# Reading a minibinder interface on a DUF551 protein

A tyrosine sits at the heart of this binding site, offering both an aromatic ring to pack against and a hydroxyl for hydrogen bonding. It belongs to the target, a DUF551 domain-containing protein from the Burkholderia cepacia complex. The binder is a 74-residue minibinder that meets it with two helices. Every structure and outcome here is predicted by a model, not measured in an experiment.

Target sequence: MDEREMNDRVIAFRDLINNLLGAATSSQRIDARRELVGEYQQVLKELCEGRRTTPDREAWQPIETAPKDGKRVLVFEPGSRGGVWVAHFLRYPGKPDQWVNPGCHKINPSHWMPLPTAPTSDKGGA

Starting design: SPNEDQLELLQIILRRFRKMYRKLRRRRRAARRSGDRAAARMYASDMRLLRFMMRDLVRAIAISITRVRRERAQ

The predicted pose of the binder on its target:
Amino acid sequence: MDEREMNDRVIAFRDLINNLLGAATSSQRIDARRELVGEYQQVLKELCEGRRTTPDREAWQPIETAPKDGKRVLVFEPGSRGGVWVAHFLRYPGKPDQWVNPGCHKINPSHWMPLPTAPTSDKGGA
Amino acid sequence: SPNEDQLELLQIILRRFRKMYRKLRRRRRAARRSGDRAAARMYASDMRLLRFMMRDLVRAIAISITRVRRERAQ
Repeated sequence: MDEREMNDRVIAFRDLINNLLGAATSSQRIDARRELVGEYQQVLKELCEGRRTTPDREAWQPIETAPKDGKRVLVFEPGSRGGVWVAHFLRYPGKPDQWVNPGCHKINPSHWMPLPTAPTSDKGGA
Repeated sequence: SPNEDQLELLQIILRRFRKMYRKLRRRRRAARRSGDRAAARMYASDMRLLRFMMRDLVRAIAISITRVRRERAQ
């Protein structure tokens, strides 16, 4: 994404936020909410697609390579209700082994990556 | 770089969402003071939606930070 595309996207979000804040009717509010959510979801989709087209292909790995030791990781779940989750592999007596989201609901991720450490200036460069 | 521009975009969106959340909270308080319970519930609903989106956005920012770190380390 270049600077012009970023600036256009910033303007779009400003306008979508203002549309919701200025909505006068229930119908206008519902439409403004859908438009804001839709544009937000498009940005998240581009994040995932950009990863697949960038030189850094190591960030997302197939879910089959993920640790199943209960450590939390980021996962990507495809589909209309999917997205990016913090997840872990649950092994619990009497229940199937499965990936779960933070509410412990079963999810079906296709890819994973390690959770990033807290933002610091020194881990990669010092 | 495209990864650094994406991180900047996500951070801008989060700042905009936080500002919007504060505006909605002020409006909800004003509606409560004036007895307009329907408006207060309406603003609370918008605040709940925004909380869900900001939570997901924080996760997206964490992903983007990792990409930038790896790019800088190469």

The tyrosine is target Y40, and binder F17, M53, D56 and L57 gather around it. The binder's first helix runs from target M1 and M6 past F13 and I17 to L21. Its second helix runs from target R29 and R33 past Y40 to L74 and V86. Each mutant is made from the best design so far and compared with it.

## Q6L and L49N

With Q6L and L49N, the mutant ranks about level with the starting design, which stays in place. The binder adopts a different pose, however. Its position 6 moves from target L47 to L20, and its position 49 leaves target R33 and V37 for V10. A similar rank can hide a different interface, so this says little about either edit in the original pose.

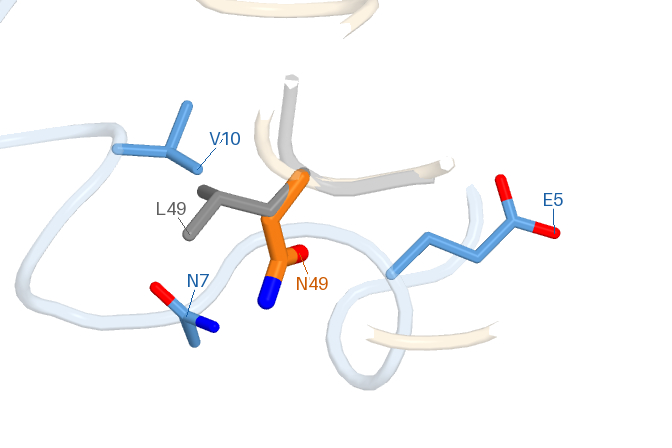
L49N near target E5, N7 and V10, with the old side chain gray, the new one orange and target residues blue. These views use one predicted model apiece and draw its polar contacts as dashes; some don't hold up in repeat predictions, and the text doesn't count them.

## D5N

D5N ranks far higher and becomes the best design so far. The aspartate only grazes target M1, D2, E3 and M6, whereas the asparagine hydrogen-bonds to the backbone of M1 and rests against M6. Nearby, binder L9 trades target M6 for V10. The likely explanation is that the amide can donate a hydrogen bond, which a carboxylate cannot, and brings no negative charge near the target's acidic D2 and E3.

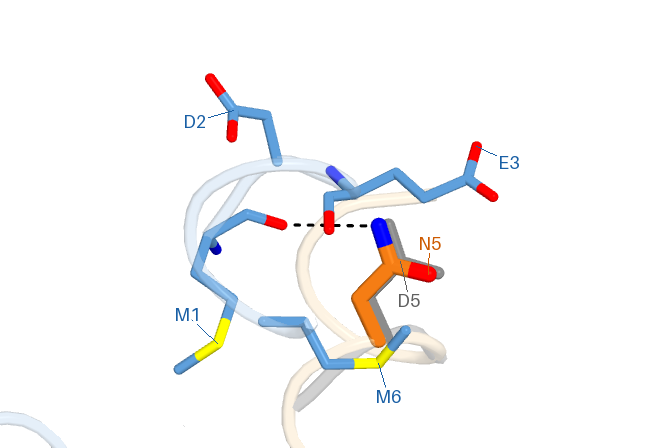
D5N beside target M1, D2, E3 and M6.

## D46I

The D46I mutant ranks far lower and is dropped. Binder D46 forms salt bridges with target R29 and R33; with isoleucine there, the binder cannot be placed reliably on the target. A hydrocarbon side chain offers those arginines no countercharge, so the edit probably removes an anchor.

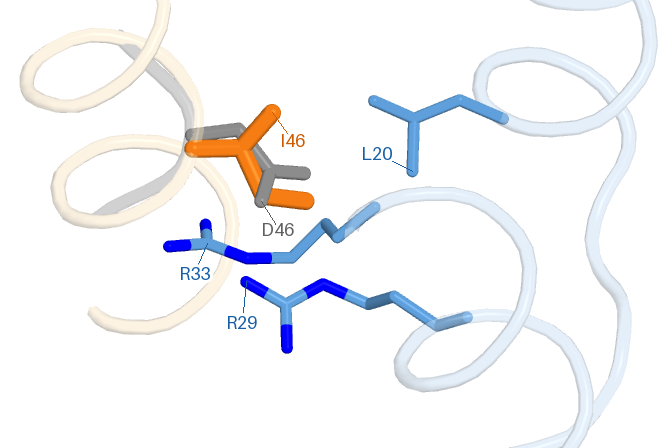
D46I laid onto the earlier pose, with target L20, R29 and R33.

## S1F and R27M

Together, S1F and R27M rank lower, and neither is kept. Binder S1 brushes target M1, and the phenylalanine finds no lasting partner. Binder R27 lies against target L21 and hydrogen-bonds to its backbone, while methionine hardly reaches it. Either the lost bond or an exposed aromatic ring could account for the drop.

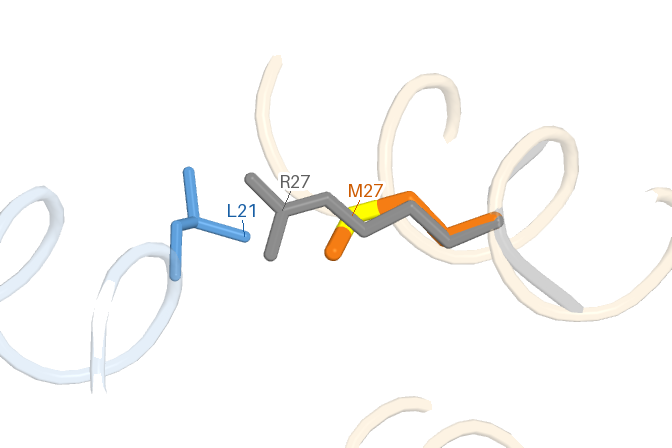
R27M next to target L21.

## L49S and A60V

Pairing L49S with A60V lowers the rank, so both are discarded. Serine gives up the leucine's packing against target R33 and V37, while valine turns alanine's faint contact with target L44 and L47 into real packing. Binder D56 gains a salt bridge to target R72, but binder R55 also approaches that positive charge, and the binder's backbone loses hydrogen bonds to target R29 and Y40. The losses appear to outweigh the gains, though neither edit can be singled out.

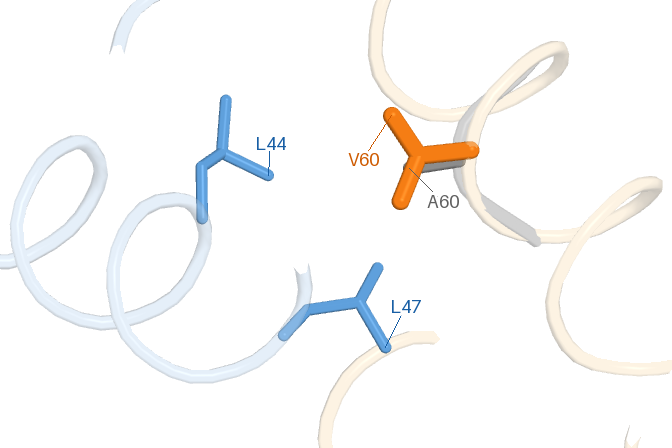
A60V with target L44 and L47.

## R16I and R67M

The mutant carrying R16I and R67M ranks lower and is set aside. Binder R16 and R67 hydrogen-bond to the target backbone at V10 and L47, respectively. The isoleucine instead lies against target R14 and I17, and the methionine only skims L47. Binder N5 also loses its packing with target M6, as binder L9 switches back from V10 to M6. That disturbance may matter as much as the lost bonds.

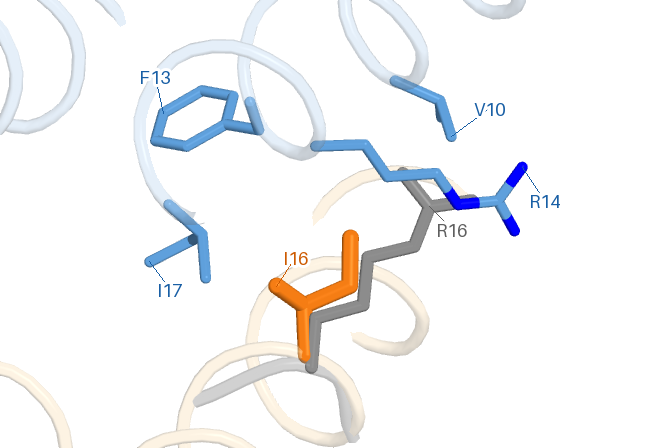
R16I among target V10, F13, R14 and I17.

## M42A

M42A leaves the rank about the same and is not adopted. Alanine keeps both the packing against target R29 and the hydrogen bond to it. That bond comes from the binder's backbone, which is probably why most of the side chain is dispensable.

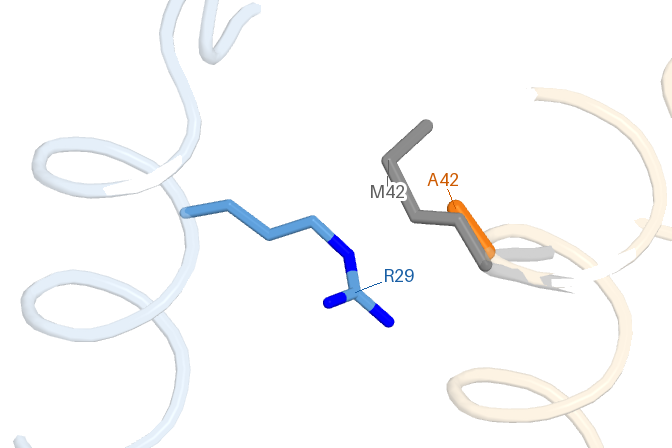
M42A beside target R29.

## I13V and R67Y

I13V with R67Y roughly ties the best design so far, which remains the D5N mutant. Valine, though smaller than isoleucine, still reaches target F13. Tyrosine makes only glancing contact with target L47 and W60, giving up the arginine's bond to the L47 backbone but also removing a positive charge near target R51. Binder I63 gains packing against target L74. These effects may cancel.

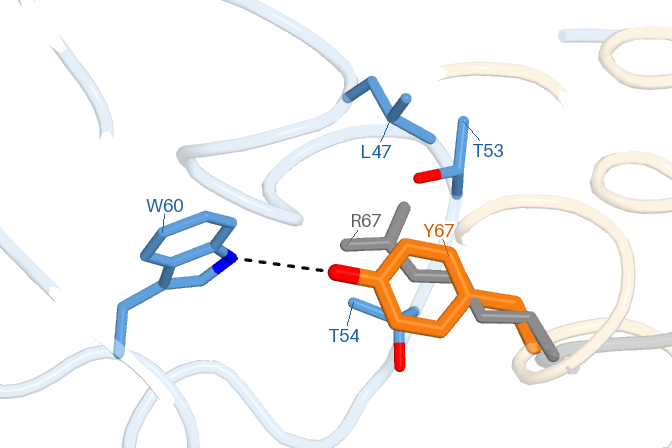
R67Y near target L47, T53, T54 and W60.

## L49F

L49F ranks lower, so the leucine stays. The ring reaches target L36 in addition to R33 and V37, but the pose shifts and binder M53 loses target V37. Extra bulk here seems to cost a neighbor its fit: touching more of the target need not make a better interface.

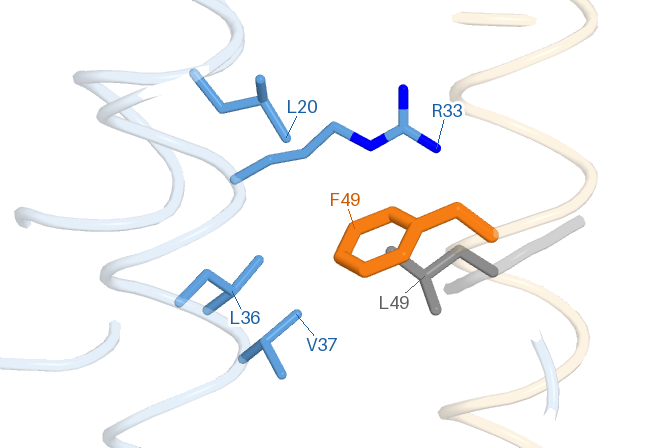
L49F with target L20, R33, L36 and V37.

## R16E

Reversing a charge with R16E makes little difference to the rank, and the edit is not carried forward. The arginine's hydrogen bond to the backbone of target V10 gives way to packing and a salt bridge between glutamate and target R14. One polar interaction plausibly substitutes for the other, so arginine itself is not required here.

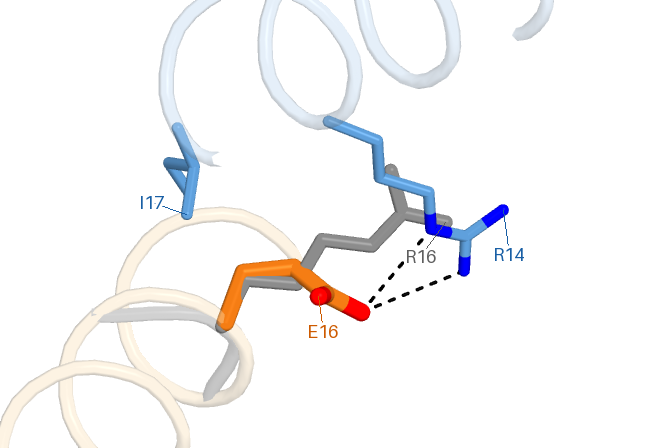
R16E near target R14 and I17.

## M53F

With M53F the design ranks lower, and methionine is retained. Phenylalanine keeps the contacts with target V37 and Y40, including the bond from the binder's backbone to Y40, but it loses target L36 and the pose shifts. A flexible methionine can presumably follow this surface in a way that a rigid ring cannot.

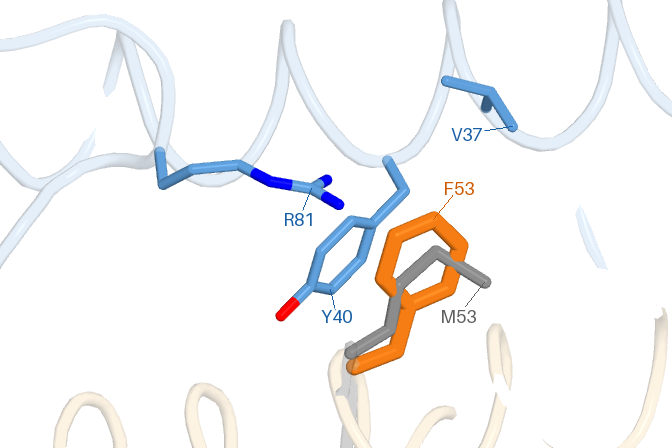
M53F with target V37, Y40 and R81.

## L9P and R27V

L9P combined with R27V ranks far lower, and both are dropped. Binder L9 nestles among target M1, R9, V10 and V43, whereas proline merely brushes N7 and V10. Valine at 27 loses the arginine's hold on target L21. The pose shifts, and binder P2 and N5 lose contacts at the target's N-terminus; new ones, such as a hydrogen bond from binder D56 to target Y40, do not make up the difference. Proline lacks a backbone NH and may distort the first helix, but its effect is not separated from that of R27V.

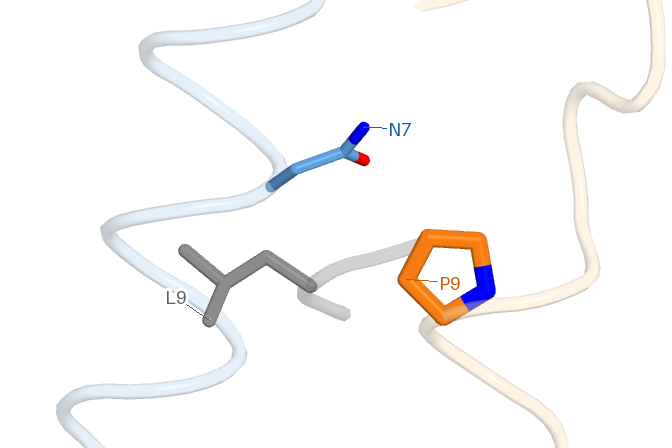
L9P near target N7.

## P2M and E8W

The P2M and E8W mutant ranks far lower and goes no further. Methionine still touches target M1, but the backbone-to-backbone hydrogen bond made there by binder P2 is gone. Tryptophan keeps the glutamate's contact with target M6 and adds V10. Meanwhile the pose shifts, binder L9 loses V10, and binder N5 loses its bond to M1. Either edit could be unsettling the arrangement that came with D5N.

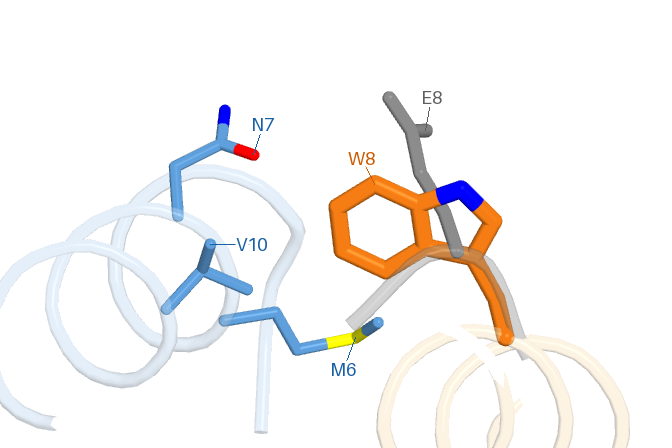
E8W beside target M6, N7 and V10.

## Q6M and R59P

Q6M and R59P together rank higher, and both join D5N in the best design so far. The methionine keeps the glutamine's contacts with target M1 and L47 and adds E46. Binder R59 has no stable partner, while proline settles against target L74, V84 and V86. A compact nonpolar ring plausibly suits these strand residues, despite proline's usual cost in a helix. Both edits add packing, so the credit belongs to the pair.

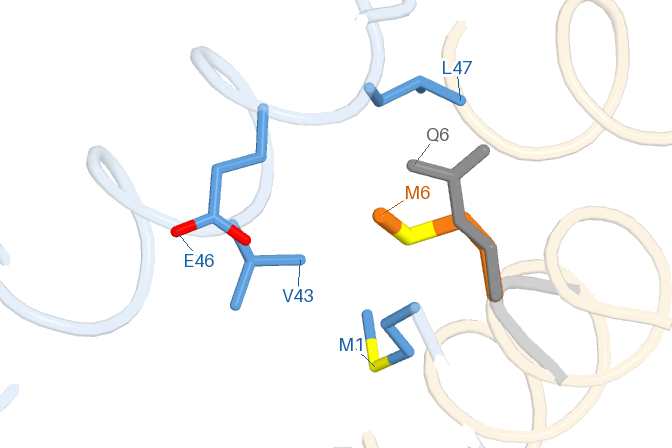
Q6M among target M1, V43, E46 and L47.

## M42A and D56E

Adding M42A and D56E leaves the rank essentially unchanged, and neither is kept. Alanine preserves the contacts with target R29. Binder D56 is only loosely in touch with the target, while the longer glutamate hydrogen-bonds to target Y40 and lies against Y40, L44 and W85. However, binder L57 loses its backbone bond to Y40, and binder M53 loses target V37. This looks like an exchange of contacts with no net gain.

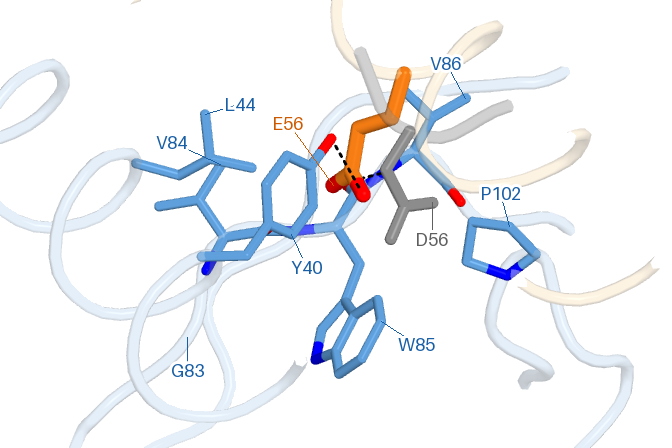
D56E with target residues including Y40, L44 and W85.

## M42A on the D5N, Q6M and R59P design

On its own, M42A ranks about the same as the best design so far, which stands. Methionine and alanine make the same backbone hydrogen bond to target R29, and both rest against it, again suggesting that side-chain length matters little here.

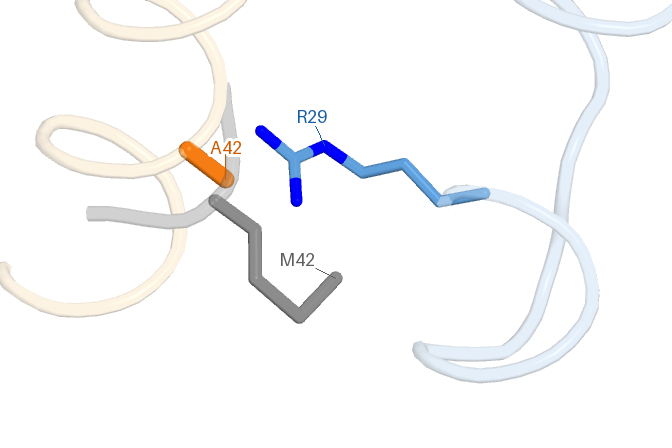
M42A and target R29.

## The resulting design

The best design overall carries D5N, Q6M and R59P. It ranks far higher than the starting design, and its interface is predicted with confidence.

Final sequence: SPNENMLELLQIILRRFRKMYRKLRRRRRAARRSGDRAAARMYASDMRLLRFMMRDLVPAIAISITRVRRERAQ

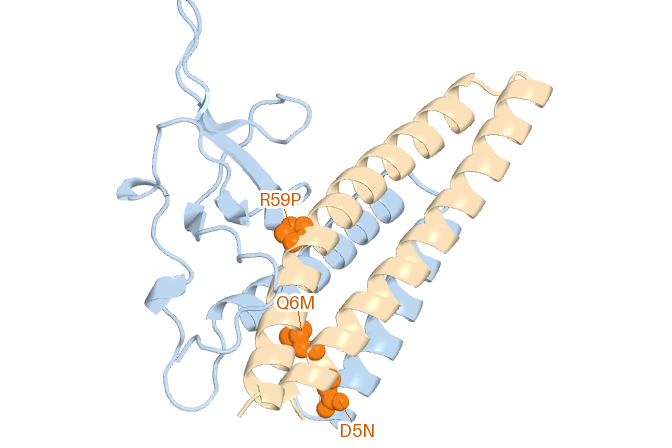
The whole final complex, with the target pale blue, the binder pale orange and the side chains changed by D5N, Q6M and R59P as orange spheres.

## What this target wants from a binder

The predictions favor a nonpolar center with specific polar contacts on either side. In the center, binder F17, L49, M53 and L57 cover the surface around target L36, V37 and Y40. Leucine at 49 and methionine at 53 are each preferred to phenylalanine. On one side, target R29 and R33 appear to need an acidic partner, supplied by binder D46. On the other, the target's acidic N-terminus favors a neutral hydrogen-bond donor at binder position 5, with binder P2 and L9 packed alongside.

Toward the edges, methionine at binder position 6 and proline at 59 are favored as a pair, and binder R27 is worth retaining against target L21, although it is only ever changed alongside another edit. Binder position 42 tolerates alanine, and position 16 tolerates glutamate.

The predictions argue against replacing binder D46 with a nonpolar residue, putting a negative charge at position 5, or forcing rings into 49 and 53. They also disfavor combinations that pull the start of the first helix away from target M1, even when new contacts appear elsewhere.